The target is a polymer-forming cytoskeletal protein.

Target sequence: MGKRTDFSKFDKIETVLQPGTVLDGTLKFKKPLKIRGNFSGEIDSEAVLYVDEGAEIKADINARIVIISGRVTGNVTASERIEILSGGKVRGDLIASKVRIADEVEFSGQCRMIKDPETLDIFSAGVDKLKEIARSI

Starting nanobody, numbered sequentially rather than by an antibody scheme: QVQLVESGGGLVQAGGSLRLSCAASGFTHRRSLEAWYRQAPGKEREWVAAIFLVTGEKKYADSVKGRFTISRDNAKNTVYLQMNSLKPEDTAVYYCYVHSRGSYWGQGTQVTVSA

In silico complex, binder last:
């Protein structure tokens, strides 16, 4: 049997995937959920997802609101808002009605707010490193 | 190979109706968002409507709320835009947009609303 657990029926933010948790599969939930461990696969929700510092997510994420302080590899789609907080690390595309990216974030991918037809490429850490390499040559 | 094929555009008098279709094929990953955008001559492309496929949530630009309805037929992999009570200012090229580990755009279908 796999490590899969059904979290879809929790009513409030009482569900936390603790550090050391390693899960692979499809995670569905209707109440706010926090991940502090490792997850791979797909995350589908109508609620808020918190990706805490230290969490590593390798998944496509679909939720209403996604708040990221940990590491995410995959595309993030939120119907309302994506926030990447300081220390957050994301590789993949962001799509939402609103996107907020704090200082001290590593982000590589495209960012699209649905009301703005232009797509933005953001390479905060990669751009800085490329500038340093160019100067040293 | 991903394909988005739009249809249903045309010429209609003000107050009339049209239904746009966007048939999708060739996607290998789940689609997360399907949307319609439009671009009038000399203007920037603007968002019209969206459906978030995991939540089923539908959103509309203020200029079209109450007149336009986005919907989809899962069996046909087709997203629709029902446009009622059309106004001359709705005249534009309408583009289908799909997100699925990347952004995909249709080539557009012309909608012209005469006074």
């Amino acid at each position: 049997m796999g490590k899969r657990t059904d979290f879809s029926k929790f009513d409030k933010i009482e569900t936390v995937l603790q550090p050391g948790t390693v899960l692979d599969g499809t995670l569905k939930f209707k109440k706010p959920l926090k991940i502090r461990g490792n997850f791979s696969g797909e995350i589908d929700s109508e609620a808020v997802l918190y990706v805490d510092e230290g969490a590593e997510i390798k998944a496509d994420i679909n939720a209403r609101i996604v708040i990221i302080s940990g590491r995410v590899t995959g595309n993030v789609t939120a119907s309302e808002r994506i926030e990447i907080l300081s220390g957050g690390k994301v590789r993949g595309d962001l799509i939402a009605s609103k996107v907020r990216i704090a200082d001290e974030v590593e982000f590589s991918g495209q960012c699209r707010m649905i009301k703005d037809p232009e797509t933005l490429d953001i390479f905060s850490a990669g751009v800085d490193k490329l500038k340093e390499i160019a100067r040293s040559i | 190979q991903v394909q988005l094929v739009e249809s249903g555009g045309g010429l209609v008098q003000a107050g009339g109706s049209l239904r746009l279709s966007c048939a999708a094929s060739g996607f290998t990953h789940r689609r997360s968002l399907e949307a319609w955008y439009r671009q009038a001559p000399g203007k920037e492309r603007e968002w019209v409507a969206a459906i978030f496929l995991v939540t089923g949530e539908k959103k509309y630009a203020d200029s079209v709320k109450g007149r336009f309805t986005i919907s989809r037929d899962n069996a046909k992999n087709t997203v629709y835009l029902q446009m009622n009570s059309l106004k001359p200012e709705d005249t534009a090229v309408y583009y289908c947009y799909v997100h699925s580990r990347g952004s995909y755009w249709g080539q557009g279908t012309q909608v012209t609303v005469s006074a």

All structures and binding effects here are computed, not measured, and may be mistaken.

What does Glu57Asp do in the nanobody's CDR2, where the glutamate hydrogen-bonds to the target's Ser79 and lies near its like-charged Glu80? The swap is expected to help, and the variant becomes the parent on which further swaps are made. Aspartate keeps the bond to Ser79, while the binder's Thr55 gains contact with the target's Ala63. The shorter side chain probably eases repulsion from Glu80.

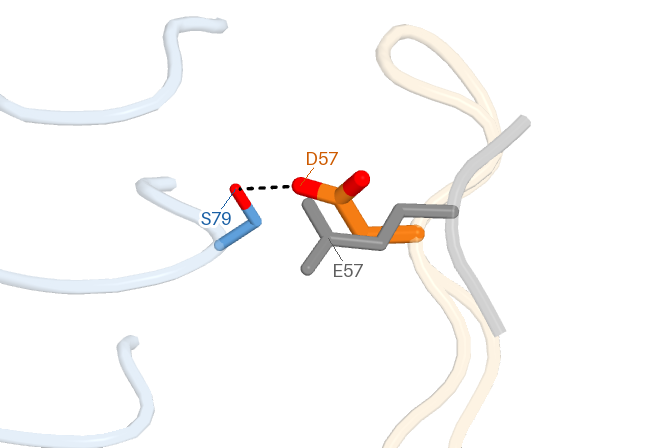
Glu57Asp beside Ser79, with the old side chain gray, the new one orange and target residues blue. Dashes in these pictures mark polar contacts in a single prediction; a bond that most other predictions lack is treated as absent in the text.

How does Ser32Asn fare in CDR1, where serine rests against the target's Thr77 and hydrogen-bonds to it? Predicted affinity is lower, so Ser32 stays. Asparagine touches the target's Thr77 and Asn62 without making that bond. The binder's Thr55 gains a hydrogen bond, but its Tyr37 loses one to the target's backbone. An amide seems a poor geometric substitute for the small hydroxyl.

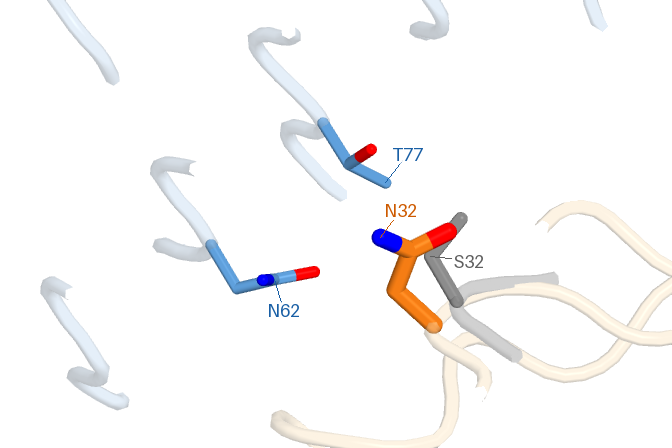
Ser32Asn with the target's Asn62 and Thr77.

And Ser32Ile, which puts a hydrophobic side chain in place of that same partner of the target's Thr77? The calculation disfavors it, and the parent stands. Isoleucine lies against the target's Asn62 and Thr77, and the binder's Leu33 meets the target's Ile114. The added contact apparently cannot repay the lost hydrogen bond.

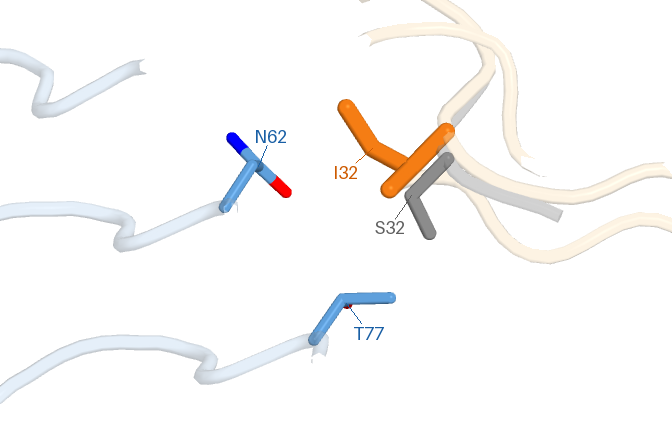
Ser32Ile with the target's Asn62 and Thr77.

What about Leu33Gln + Ser103Val, when CDR1's leucine only grazes the target's Ile95 and Ile114, and CDR3's serine its Arg112? The modelled interaction gets much weaker, and both are dropped. The new side chains also make only glancing contact, while framework residues Tyr37 and Trp47 lose their hold on the target's Ile114 and Lys115, respectively. Leucine may help shape the binder's surface, though either swap could be responsible.

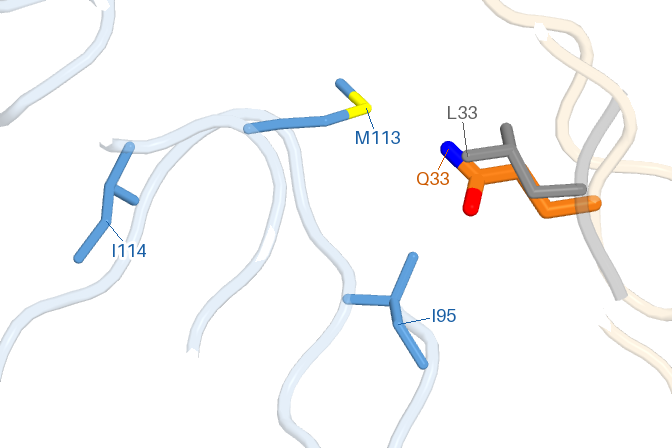
Leu33Gln with the target's Ile95, Met113 and Ile114.

What follows from Arg30His + Leu33Thr in CDR1, where arginine forms salt bridges with the target's Glu42 and Asp44 and leucine skims its Ile95 and Ile114? The pair is expected to hurt badly and is discarded. No reliable binding arrangement emerges, so new contacts cannot be read. Histidine, shorter and mostly neutral, would plausibly serve the acidic patch poorly, but Thr33 may contribute.

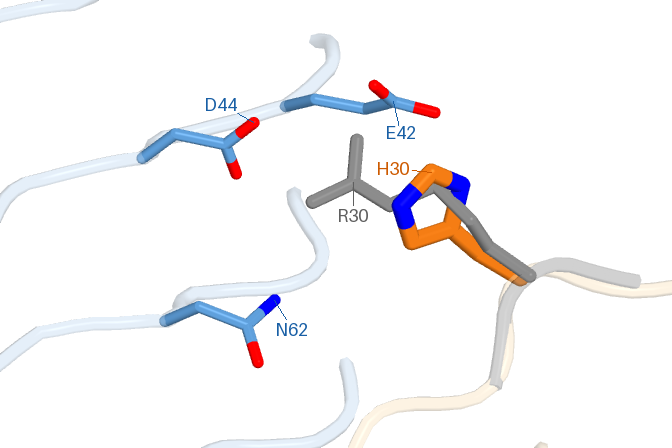
Arg30His overlaid on the parent's pose, near the target's Glu42, Asp44 and Asn62.

How does the calculation treat Val54Leu + Ser103Ala, given that CDR2's valine sits against the target's Asp44 and Asn62 while the serine just brushes its Arg112? It strongly disfavors them, leaving the parent unchanged. The binder's placement becomes uncertain. Leucine might crowd a spot sized for valine, although the swaps are not separated.

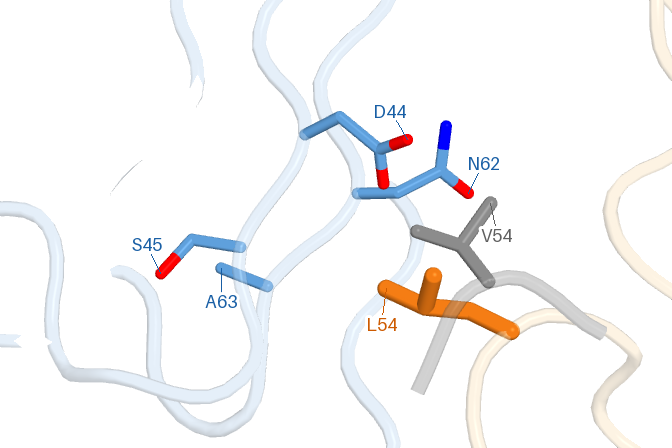
Val54Leu with the target's Asp44, Ser45, Asn62 and Ala63.

What happens with Phe52Tyr + Asp57Thr in CDR2, where the ring lies across the target's Thr77, Ala78, Ser79 and Ile114 and the aspartate bonds to Ser79? Predicted affinity falls, and neither is kept. Tyrosine preserves the ring's contacts and adds a hydrogen bond to the backbone of the target's Ser97. Threonine loses the bond to Ser79, though the binder's Lys59 gains one to that residue's backbone. Losing aspartate or burying a hydroxyl could explain the cost.

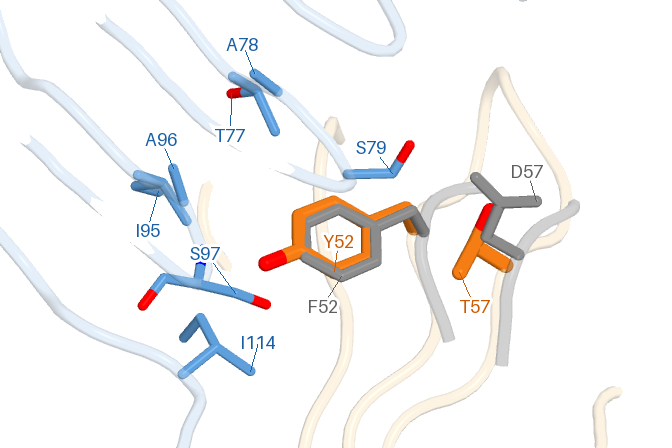
Phe52Tyr + Asp57Thr with target residues including Thr77, Ser79, Ser97 and Ile114.

Where does Arg30Leu + Val54Ile lead, replacing the arginine paired with the target's Glu42 and Asp44 and the valine beside its Asp44 and Asn62? It leads to a far weaker modelled interaction, so the parent remains. Isoleucine keeps valine's contacts and reaches the target's Ser45, but leucine hardly meets the acids. The vanished salt bridges are the likeliest cause, though isoleucine is not tested alone.

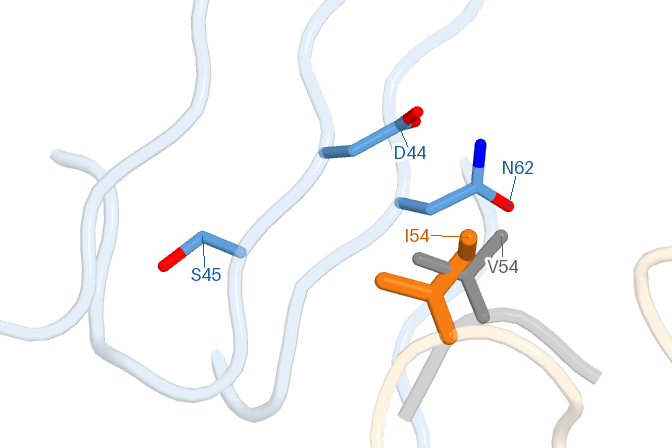
Val54Ile with the target's Asp44, Ser45 and Asn62.

What of Phe52Leu + Thr55Leu in CDR2, where phenylalanine covers the target's Thr77 to Ser79 and Ile114, and threonine touches its Ala63 and Ser79? This round is heavily disfavored by the calculation and set aside. The complex cannot be modelled with confidence. Leucine may lack the ring's broad face at 52, be too bulky at 55, or both.

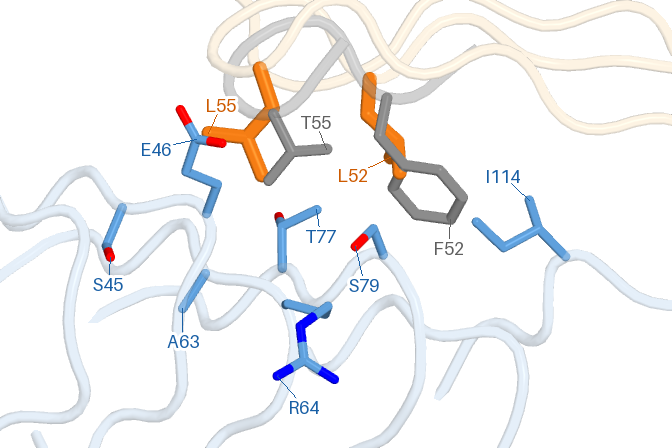
Phe52Leu + Thr55Leu with target residues including Ala63, Arg64, Thr77, Ser79 and Ile114.

How about Thr55Val + Ser103Gly, changing that same threonine by the target's Ala63 and Ser79 and the serine at the edge of its Arg112? The modelled interaction gets stronger, and both enter the parent. Valine stays against Ala63, and glycine makes no lasting contact. The binder's Asp57 gains a salt bridge with the target's Arg64, despite nearing Glu80, and its Leu33 meets the target's Ile95. A nonpolar side chain of threonine's size may seat CDR2 better, but neither swap can claim the gain alone.

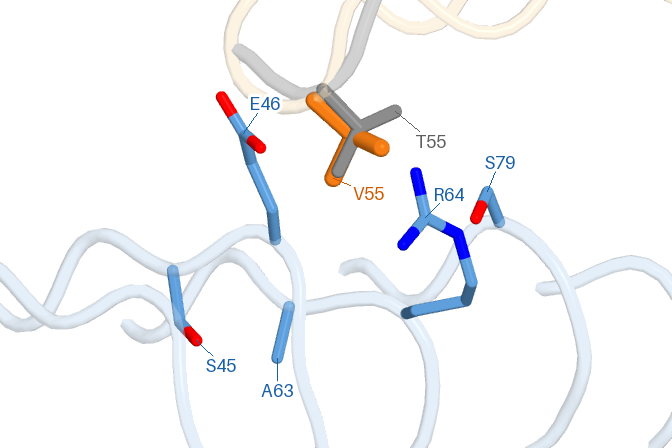
Thr55Val with the target's Ser45, Glu46, Ala63, Arg64 and Ser79.

What does Phe52Asp do, putting an acid where the ring meets the target's Thr77, Ala78, Ser79 and Ile114? Predicted affinity is far lower, and phenylalanine stays. No dependable pose is found. This single swap points to position 52 as an anchor, probably because aspartate gives up the ring's surface and brings charge to an uncharged patch.

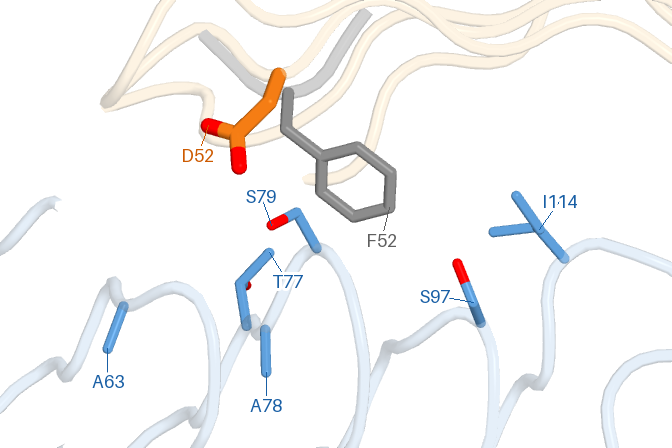
Phe52Asp overlaid on the parent's pose, with target residues including Thr77, Ala78, Ser79 and Ile114.

How does CDR3 respond to His99Tyr + Gly103Asn, when histidine leans on the target's Ile95 and glycine has no steady partner? Together they are expected to help, and both are carried forward. Tyrosine keeps Ile95 and also lies against the target's Asn75 and Asp93, hydrogen-bonding to them. Asparagine bonds to the target's Gln110. A ring tipped with a hydroxyl seems well matched to a hydrophobic spot with polar neighbours, though this round cannot divide the credit.

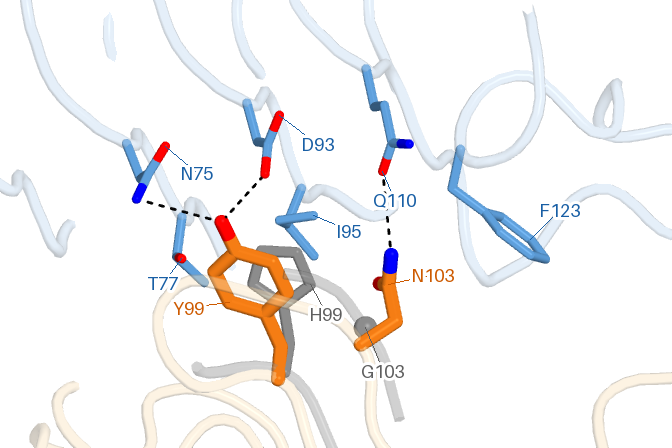
His99Tyr + Gly103Asn with target residues including Asn75, Asp93, Ile95 and Gln110.

What comes of Leu33Pro + Arg101Tyr, with leucine loosely near the target's Ile95 and Ile114 and CDR3's arginine in a salt bridge with its Asp60? The calculation disfavors them by a wide margin, and the parent holds. Proline contacts Ile95 and tyrosine hydrogen-bonds to Asp60, but the binder's Ser32 comes away from the target's Thr77. Proline may distort the adjoining backbone, though the tyrosine could also cost something.

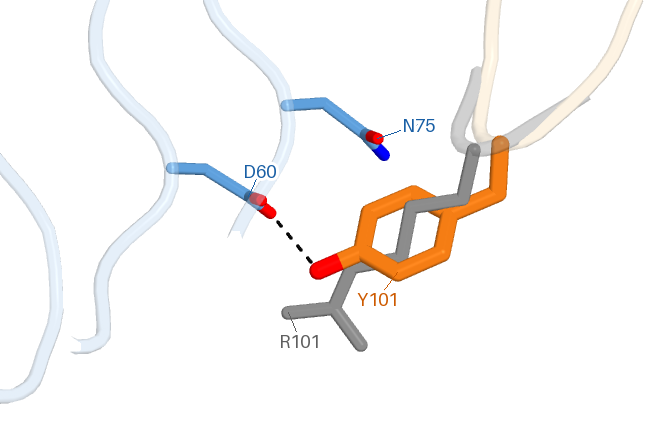
Arg101Tyr with the target's Asp60 and Asn75.

What is the effect of Asn103Ser, at the side chain that hydrogen-bonds to the target's Gln110? Predicted affinity is about the same, and the parent keeps asparagine. Serine loses the bond and only brushes the target's Arg112. The bond therefore seems worth little, which suggests that Tyr99 supplied most of the earlier gain.

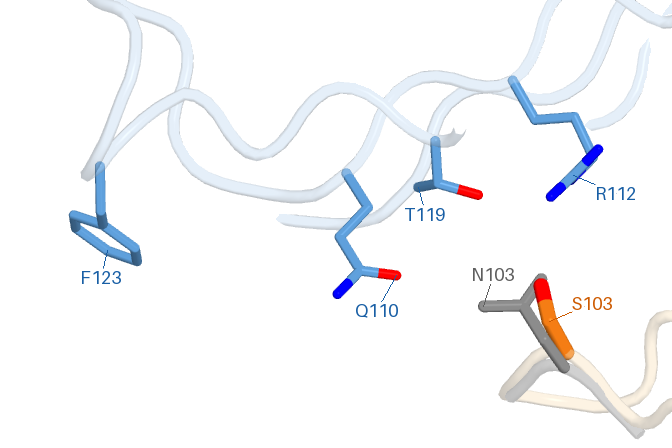
Asn103Ser with the target's Gln110, Arg112, Thr119 and Phe123.

How does Ser32Gly + Tyr99Asn turn out, given serine's bond to the target's Thr77 and tyrosine's to its Asn75 and Asp93? The modelled interaction weakens sharply, and neither is adopted. Glycine's backbone bonds to the target's Asn62, asparagine retains only Ile95, and the binder's Arg31 takes over the salt bridges from Arg30. Losing both hydroxyls probably matters, and glycine may let CDR1 shift.

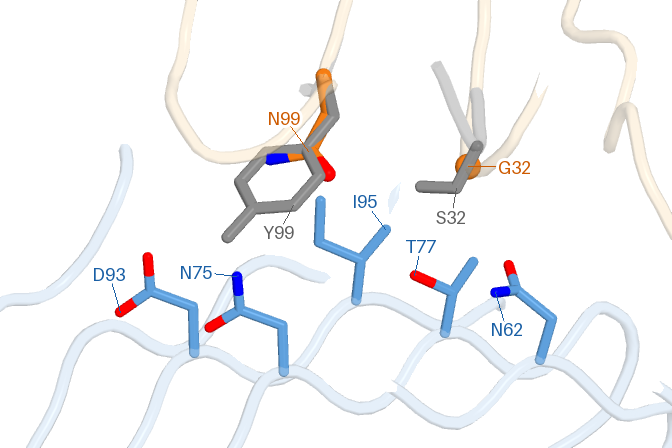
Ser32Gly + Tyr99Asn with the target's Asn62, Asn75, Thr77, Asp93 and Ile95.

What if Ser32Tyr + Phe52Ser exchanges small for large at two binder positions that both touch the target's Thr77? It is expected to hurt greatly, so both originals remain. The model gives no trustworthy placement. A ring at 32 apparently cannot replace the one at 52, and may itself be too large for its site.

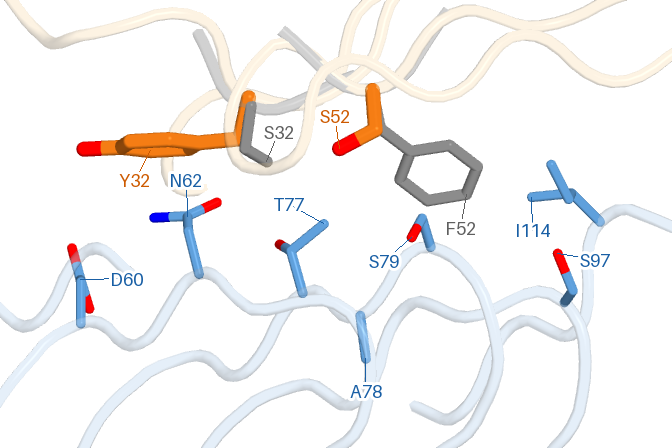
Ser32Tyr + Phe52Ser overlaid on the parent's pose, with target residues including Asn62, Thr77, Ser79 and Ile114.

And Arg30Glu + Phe52Leu, altering the partner of the target's Glu42 and Asp44 along with the ring over its Thr77 to Ser79 and Ile114? Predicted affinity drops steeply, and the parent is retained. The binding geometry is left unresolved. Glutamate would face acids of its own charge and leucine would cover less surface, so either could be to blame.

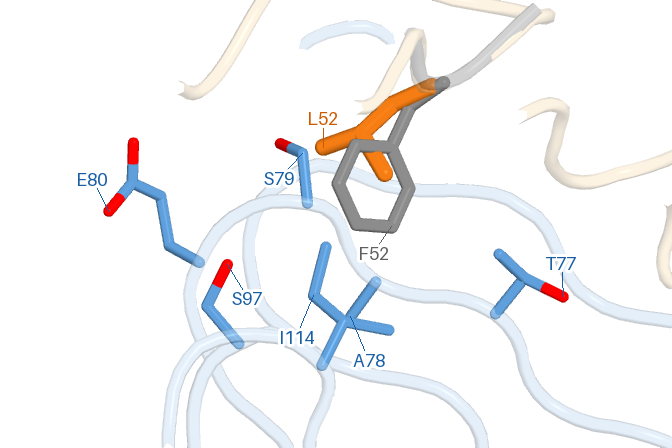
Phe52Leu overlaid on the parent's pose, with target residues including Thr77, Ala78, Ser79 and Ile114.

What does Arg101Asn do, replacing the arginine that pairs with the target's Asp60? The modelled interaction is essentially unchanged, and arginine stays. Asparagine hydrogen-bonds to the target's Asn75 instead. The salt bridge thus looks replaceable, which casts more suspicion on proline in Leu33Pro + Arg101Tyr.

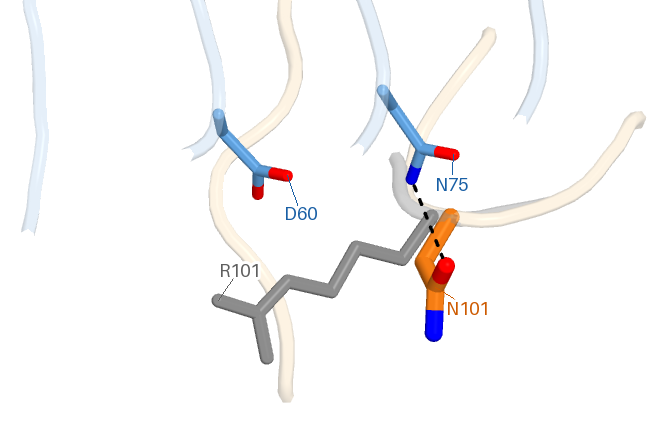
Arg101Asn with the target's Asp60 and Asn75.

The best design overall carries Thr55Val + Glu57Asp + His99Tyr + Ser103Asn relative to the start. Its predicted affinity is far higher, and its interface is modelled with confidence.

Final sequence: QVQLVESGGGLVQAGGSLRLSCAASGFTHRRSLEAWYRQAPGKEREWVAAIFLVVGDKKYADSVKGRFTISRDNAKNTVYLQMNSLKPEDTAVYYCYVYSRGNYWGQGTQVTVSA

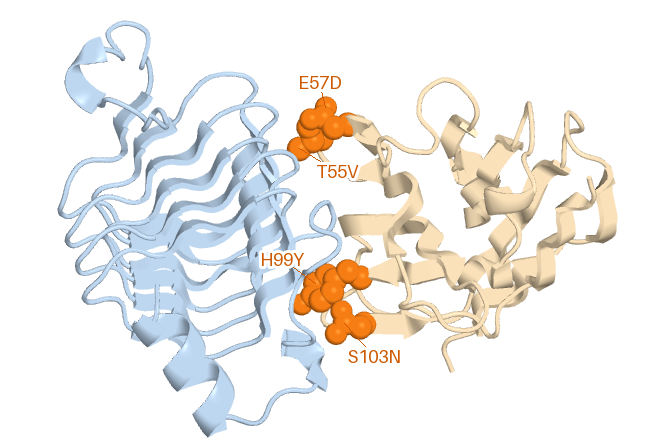
The final complex, with the target pale blue, the binder pale orange and the changed side chains as orange spheres.

So what does this target want from a binder? The predictions favor phenylalanine at 52 over the target's Thr77 to Ser79 and Ile114, serine at 32 bonding to its Thr77, and tyrosine at 99 spanning its Asn75, Asp93 and Ile95. They favor a short acid at 57 by the target's Ser79 and Arg64. On evidence from paired swaps, they also favor arginine at 30 facing the target's Glu42 and Asp44, compact valines at 54 and 55, and leucine at 33. The binder's Trp47, Lys59 and Tyr97 contact the target too, but are never varied.

There is some freedom at 101, which accepts arginine or asparagine, and at 103, which accepts asparagine or serine. The calculations argue against removing the ring at 52, enlarging residue 32, giving up the positive charge at 30, or putting leucine at 54 or 55. Extra contact alone is a poor guide, since several variants gain it and still have lower predicted affinity.